# Fitting a minibinder to an IS110-like transposase domain

A lone tyrosine, offering both an aromatic ring and a hydrogen-bonding hydroxyl, marks this site on a transposase IS110-like N-terminal domain-containing protein from Gammaproteobacteria. All structures and binding effects here are computed rather than measured, and may be mistaken.

Target: MSVSNQRCAGIDVSKGTLDIAISNIASQFTVPSGTDGFTQIIGELKRNETRLILMEATGGLESGAACNLQSEGFDVVVINPRQARDFARAMGYLAKTDRIDARVLLQMSEVMNQHPEREKYIRPLPDAHRQILAAMVVRRR

Starting binder: MSLEEQRRALEQRERELKVEIWSVEHAKFMVSEAGELTPAKRRAYGASLKRLVRQLREVQRQLARVRRAMQ

Structure prediction before any mutation:
């Protein structure tokens, strides 16, 4: 299974809900924010062998999801909203007034997963509280 | 070149164009965040993106034709 064909996901983070779209799955689904919803998302992502996940920065609302996903071993990309909109517009993913949703984020994640330098876009693991975590996982970064 | 070989070549070209469009948009974003996106640079990025998107649409049209011929 080549890295370029690994499955991706887009997650649209809101205050009360998370919307998820996964590669090669026609339906998307919504879960409530919180522990039960997040457990369901992780299960679906693992069952579908998802590796790269893309979400927008939403004023910090996304941080908990991003951290939880990274702790489960997923590669997470958090994209600036203006970058996301500019790319979606260039690709023709947006109608005149449409917002960026989970399906659009999925499409972007699939492009980014094929980028030769995709590693530079992946959210780094937290560094600020390094003694507890870094003692076991000192990477070359 | 067989239809399957043509399909694979076009699919590779499509991926390359999508990645290049992302790279150009990212470069434009970085220049803008640095306060260096002059009107001339904005026009140059815009022209480059328009050319790449046009190429992508042509590849997508060719791919549709090849896929139909393979059915």

Each candidate modifies the template, the best design so far. Residues numbered up to 71 belong to the binder, and all higher numbers to the target.

## Candidate 1

Is the I21Q/H26I variant a worse binder than the template? In the binder's first helix, Ile21 rests against the target's Phe87 and Met91, while His26 hydrogen-bonds to Gln83 and touches Tyr121.

Result: Yes, it is predicted to be far worse. No reliable pose emerges. Making a hydrophobic contact polar and removing a hydrogen bond could both contribute.

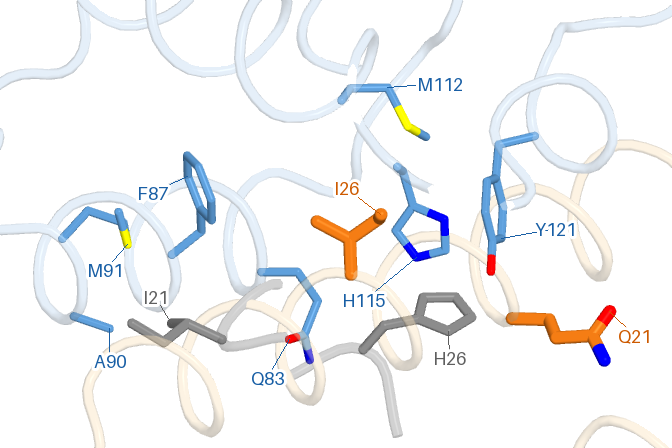
I21Q/H26I near Gln83, Phe87, Met91 and Tyr121, with old side chains gray, new ones orange and target residues blue. These views use one predicted model apiece and draw its polar contacts as dashes; the text goes by what most predictions agree on, which may be fewer bonds.

## Candidate 2

How would V19Q/H26S/V53M/R57N change the interaction? Val19 contacts Gln114 and His115, and His26 meets Gln83 and Tyr121. From the second helix, Val53 grazes Ala90, and Arg57 skims Ala90 through Gly92.

Result: It is expected to weaken it greatly. The binder cannot be placed with confidence, so contacts cannot identify a culprit.

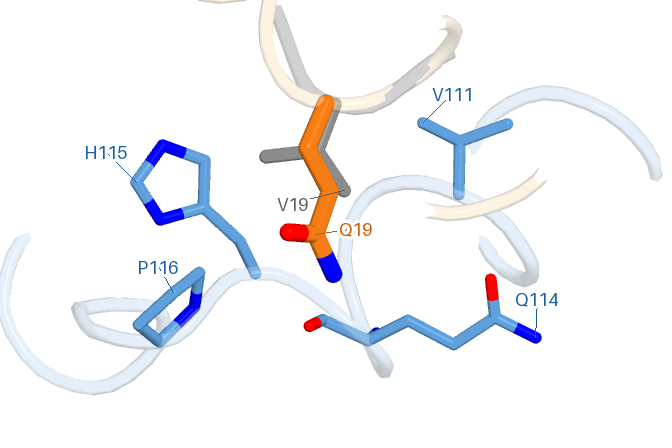
V19Q, overlaid on the template's pose, near Gln114 and His115.

## Candidate 3

Does E25N/F29N/E33T/R57Y hurt binding? Glu25 lies against like-charged Asp86, Phe29 covers Asn80, Arg82 and Gln83, Glu33 pairs with Arg82, and Arg57 skims Ala90 through Gly92.

Result: Yes, it hurts predicted binding. Asn25 gains a hydrogen bond to the Gln83 backbone, but Asn29 keeps only Gln83, Thr33 loses the salt bridge, and Tyr57 merely brushes Met91. The losses probably outweigh the gain.

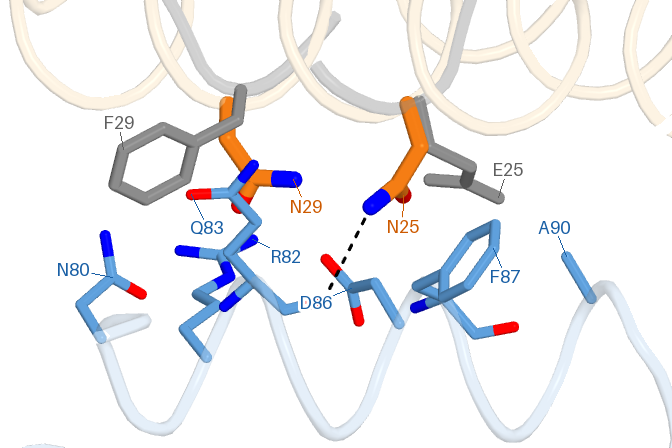
E25N/F29N near Asn80, Arg82, Gln83 and Asp86.

## Candidate 4

Is the W22F/H26D variant worse than the template? Trp22 nestles among Ile79, Phe87, Met112, His115 and Tyr121, hydrogen-bonding to the last. His26 bonds to Gln83 and touches Tyr121.

Result: No, it is predicted to be better and becomes the template. Phe22 keeps the tryptophan's neighbors except Ile79, while Asp26 hydrogen-bonds to both Gln83 and Tyr121. The pair may divide the work, with the ring packing and the carboxylate engaging the tyrosine.

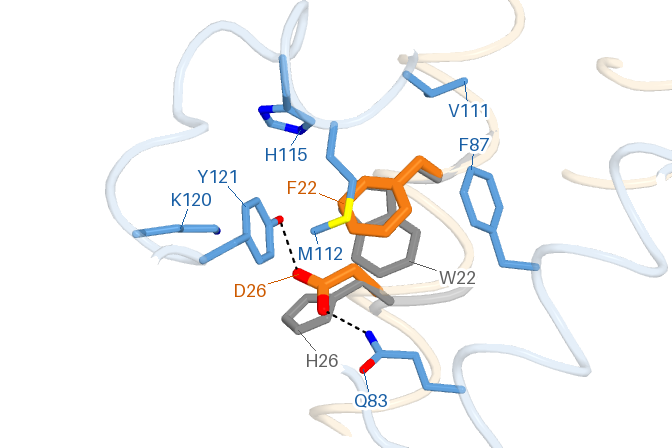
W22F/H26D near Gln83, Phe87, Met112 and Tyr121.

## Candidate 5

How would R15K/E25R/F29S/V53L change the interaction? Arg15 touches Gln114, Glu25 abuts Asp86, Phe29 covers Asn80, Arg82 and Gln83, and Val53 grazes Ala90.

Result: It would sharply weaken the modelled interaction. The binder sits differently, and none of the new residues holds a lasting contact. Even Arg25, opposite in charge to Asp86, forms no salt bridge.

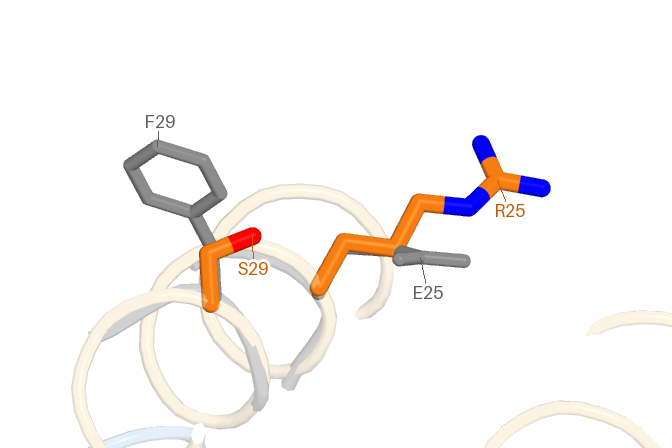
E25R/F29S, with the old binder overlaid on the new pose and no target residue near enough to draw.

## Candidate 6

Does S23N/F29D hurt binding? Ser23 hydrogen-bonds to His115, and Phe29 lies across Asn80, Arg82 and Gln83.

Result: Yes, predicted binding suffers badly, and the pose becomes uncertain. Replacing Phe29 with a small polar residue again accompanies a decline, suggesting that its broad ring matters, although it never changes alone.

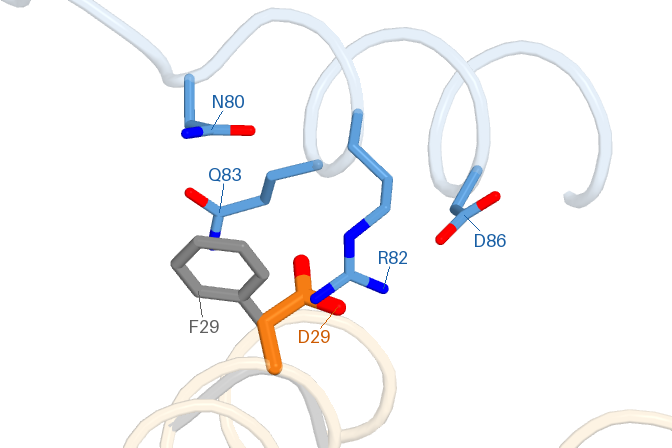
F29D, overlaid on the template's pose, near Asn80, Arg82 and Gln83.

## Candidate 7

Is the V19I/S32D variant worse than the template? Val19 touches Gln114 and His115, and Ser32 hydrogen-bonds to Arg82.

Result: No, it is computed to be about equivalent, so the template stays. Ile19 meets the same partners and Asp32 forms a salt bridge with Arg82, apparently trading one exposed polar contact for a comparable one.

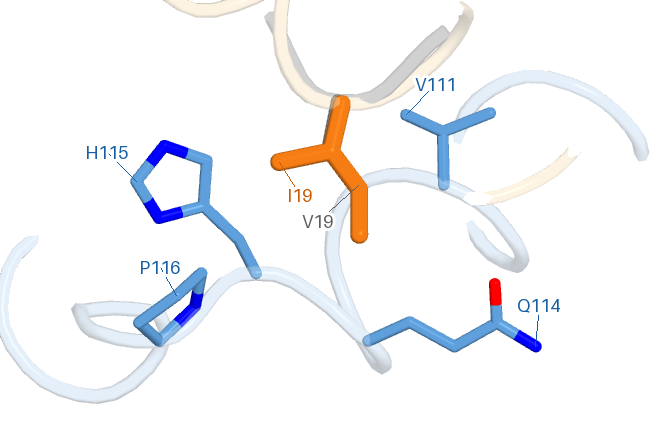
V19I near Gln114, His115 and Pro116.

## Candidate 8

How would S23D/E25I/M30H/S32D change the interaction? Ser23 bonds to His115 and Ser32 to Arg82. Glu25 abuts Asp86, while Met30 has no regular partner.

Result: It is predicted to strengthen it, and all four substitutions carry forward. Ile25 lies against Gln83, Asp86 and Phe87, Asp23 keeps the His115 bond, His30 grazes Gln83, and Asp32 holds no lasting contact. Phe22 trades Phe87 for Ile79 and Met108, Val53 settles against Ala90, and Val19 loses Gln114. Repacking may help, but no single substitution can be credited.

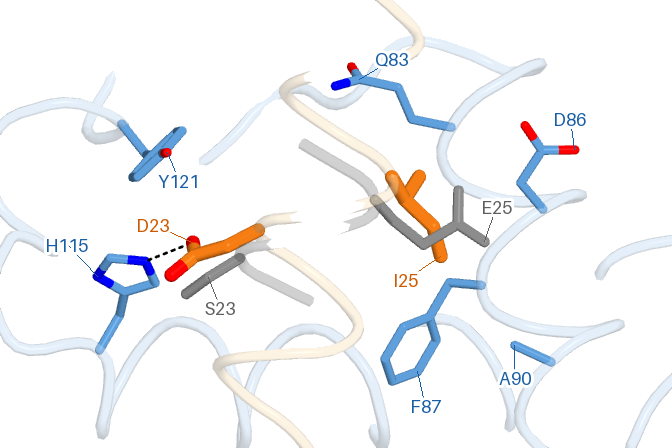
S23D/E25I near Gln83, Asp86, Phe87 and His115.

## Candidate 9

Does V19A/K28R hurt binding? Val19 now contacts only His115, and Lys28 just reaches Asp86.

Result: No, predicted binding is essentially unchanged, and the template stays. Ala19 still touches His115, and Arg28 forms a salt bridge with Asp86. Ile21 and Phe22 regain Phe87, but losses elsewhere, including Phe22's contact with Met108, may cancel these gains.

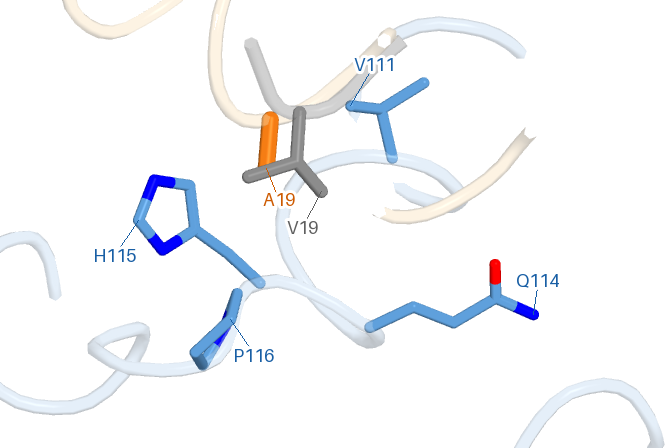
V19A near Gln114 and His115.

## Candidate 10

Is the F22W/D26N variant worse than the template? Phe22 sits among Ile79, Met108, Met112, His115 and Tyr121. Asp26 bonds to Gln83 and Tyr121.

Result: Yes, it is predicted to be worse. Trp22 gains Phe87 and a hydrogen bond to Tyr121 but loses Met108 and His115. Asn26 keeps the hydrogen bonds without resting against Tyr121. The larger ring may fit less well, though the lost charge could also matter.

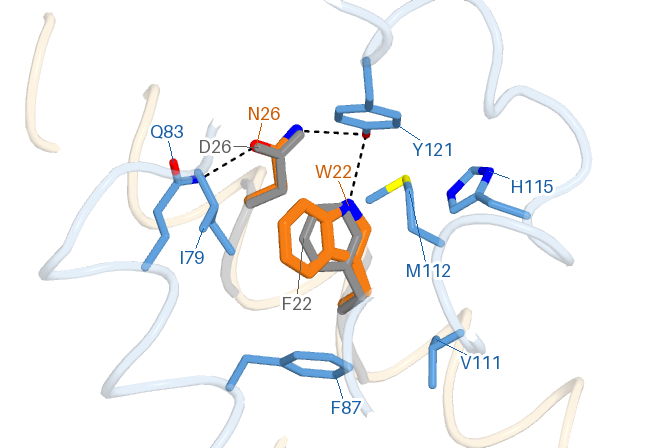
F22W/D26N near Ile79, Gln83, Phe87 and Tyr121.

## Candidate 11

How would K18R/K28Y change the interaction? Lys18 lies along Met91 and Val111, and Lys28 brushes Asp86.

Result: It would greatly weaken predicted binding. The pose shifts, with Arg18 leaving Met91 for Gln114 and Tyr28 touching Gln83 and bonding to Asp86. Phe22 loses Ile79 and Met108, and Ile25 loses Gln83, so the new contacts seem to come at the expense of central packing.

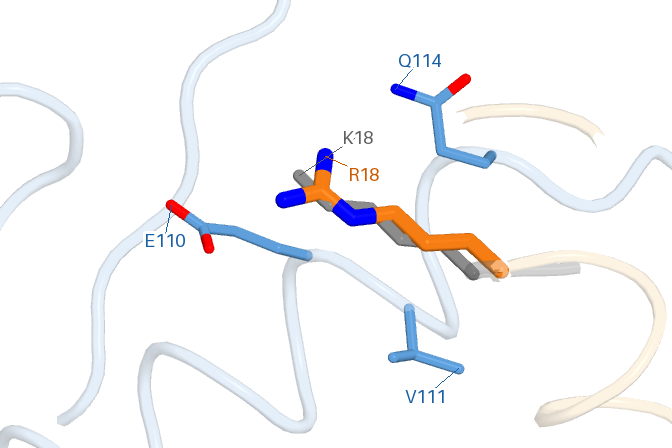
K18R near Glu110, Val111 and Gln114, with the old binder overlaid on the new pose.

## Candidate 12

Does I25E/D26N hurt binding? Ile25 contacts Gln83, Asp86 and Phe87, and Asp26 bonds to Gln83 and Tyr121.

Result: No, computed binding is about the same, and the template stays. Asn26 preserves the hydrogen bonds, while Glu25 returns a negative charge beside Asp86. Phe22 trades Ile79 and Met108 for Phe87. Neither that repulsion nor the ring's exact neighbors seem decisive alone.

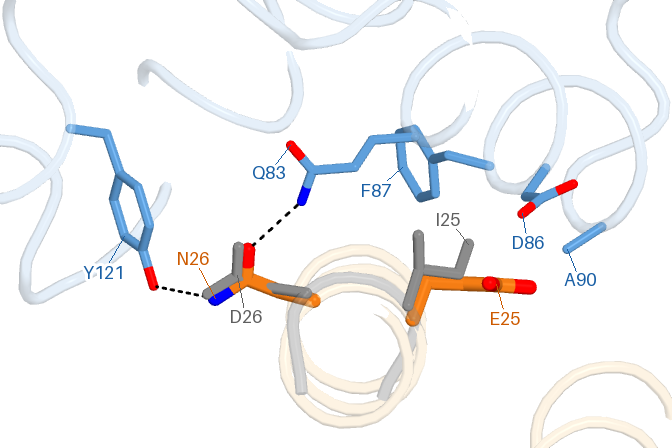
I25E/D26N near Gln83, Asp86 and Tyr121.

## Candidate 13

Is the V19Y/F22Y variant worse than the template? Val19 touches His115, and Phe22 fills the pocket of Ile79, Met108, Met112, His115 and Tyr121.

Result: Yes, it is expected to be worse. Tyr19 spans Gln114 through Pro116, but Tyr22 gives up Met108 and His115 for Phe87. Asp26 loses its Tyr121 bond, and Leu56 and Arg57 loosen from Met91. An added hydroxyl may suit this largely nonpolar pocket poorly, though either tyrosine could be responsible.

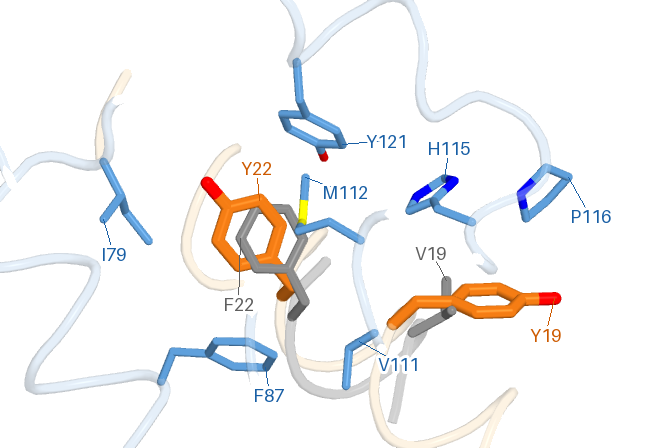
V19Y/F22Y near Met112, His115, Pro116 and Tyr121.

## Candidate 14

How would V19I/E20Q change the interaction? Val19 touches His115, while Glu20 has no consistent target partner.

Result: It is predicted to strengthen it, giving a new template. Ile19 reaches Gln114, His115 and Pro116, while Gln20 stays unengaged. The extra carbon may help here because it adds contacts, which it did not in candidate 7. Removing Glu20's charge could also contribute.

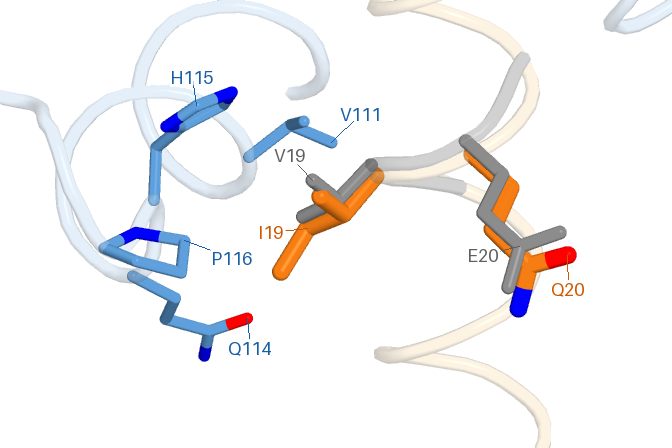
V19I/E20Q near Gln114, His115 and Pro116.

## Candidate 15

Does R15I/I21V/F22Y/D26L hurt binding? Arg15 touches Gln114, Ile21 touches Met91, Phe22 occupies its pocket, and Asp26 bonds to Gln83 and Tyr121.

Result: Yes, it severely hurts modelled binding. Ile15 and Val21 keep their partners, but Tyr22 retains only Met112, and Leu26 meets Tyr121 without hydrogen bonding. The damage probably centers on positions 22 and 26.

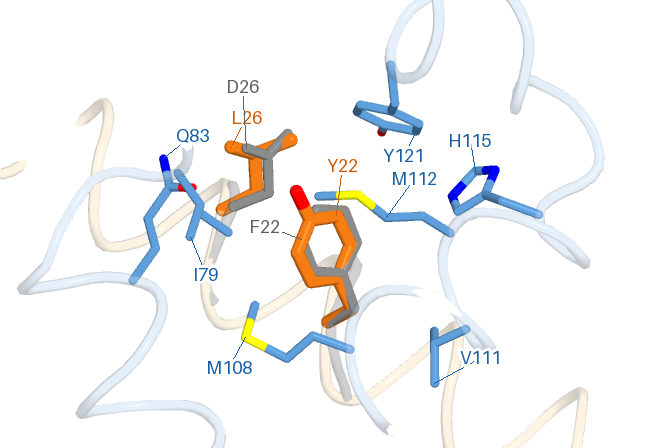
F22Y/D26L near Gln83, Met108, Met112 and Tyr121.

## Candidate 16

Is the D26E/R57K variant worse than the template? Asp26 bonds to Gln83 and Tyr121, and Arg57 now hydrogen-bonds to the backbone of Ala90 and Met91.

Result: Yes, it is predicted to be much worse. Glu26 keeps Tyr121 but loses Gln83, Lys57 disengages, and Phe22 loses Ile79. Both charges are preserved, so side-chain length and hydrogen-bond geometry probably matter.

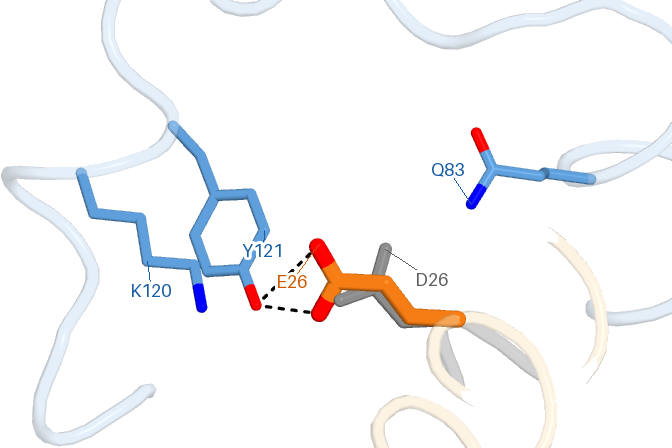
D26E near Gln83, Lys120 and Tyr121.

## Candidate 17

How would D23L/I25H change the interaction? Asp23 hydrogen-bonds to His115, and Ile25 lies against Gln83, Asp86 and Phe87.

Result: It is expected to weaken it substantially. Leu23 touches His115 but cannot hydrogen-bond, and His25 trades Gln83 for Ala90. The packing changes elsewhere resemble those tolerated in candidate 12, pointing instead to the lost bond or the histidine's fit.

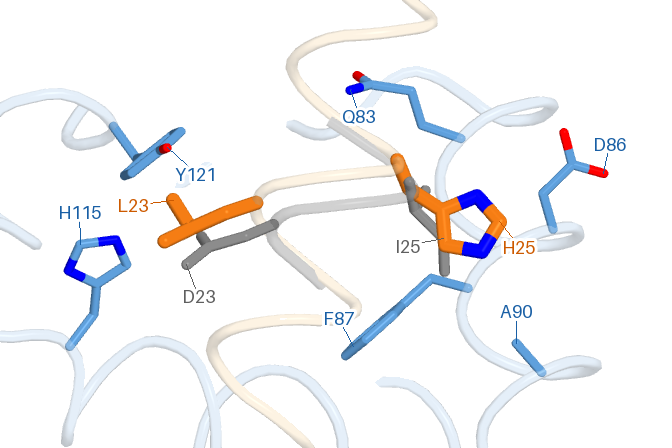
D23L/I25H near Asp86, Phe87, Ala90 and His115.

## Candidate 18

Does I25L/D26I hurt binding? Ile25 meets Gln83, Asp86 and Phe87, while Asp26 bonds to Gln83 and Tyr121.

Result: Yes, it hurts predicted binding. Leu25 loses Gln83, and Ile26 only grazes Gln83 and Tyr121. The missing hydrogen bonds are a likely cause, consistent with the other nonpolar replacements at position 26.

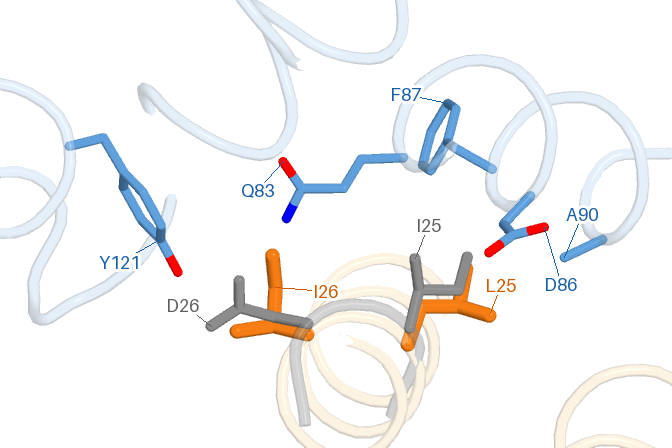
I25L/D26I near Gln83, Asp86, Phe87 and Tyr121.

## What the target wants

Candidate 14 is the best design, with a confidently modelled interface and far better predicted binding than the start. It carries V19I/E20Q/W22F/S23D/E25I/H26D/M30H/S32D.

Final binder: MSLEEQRRALEQRERELKIQIFDVIDAKFHVDEAGELTPAKRRAYGASLKRLVRQLREVQRQLARVRRAMQ

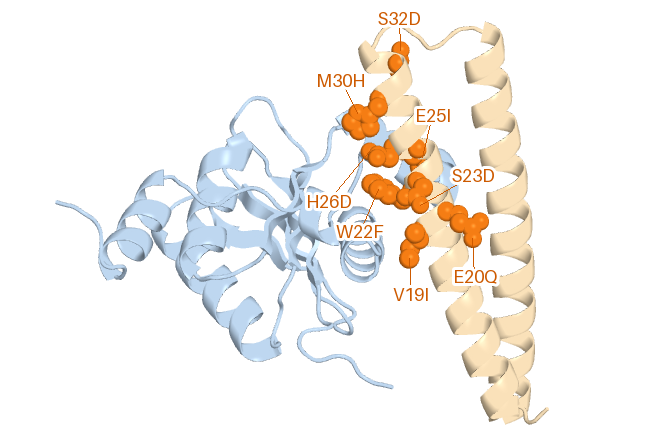
The final complex, with the target pale blue, the binder pale orange and side chains that differ from the start as orange spheres.

The predictions favor a first helix with phenylalanine at 22, in the pocket beside the target's Met112 and Tyr121, and a short hydrogen-bonding residue at 26 that reaches both Gln83 and Tyr121. Aspartate serves there, and asparagine can make the same bonds.

Around this center, they favor isoleucine at 19 against Gln114 through Pro116, Lys18 and Ile21 against Met91, a hydrogen-bond partner for His115 at 23, and Phe29 over Asn80 and Gln83. Isoleucine suits position 25, though glutamate is tolerated alongside Asn26. On the second helix, Val53 and Leu56 cover Ala90 and Met91, whose backbone Arg57 holds.

Added salt bridges at 28 or 32 show no clear predicted benefit. The predictions disfavor tyrosine at 22, nonpolar residues or glutamate at 26, and small polar residues at 29, and they warn against treating lysine and arginine as interchangeable at 18 or 57. Because the substitutions come in groups, each preference remains an inference.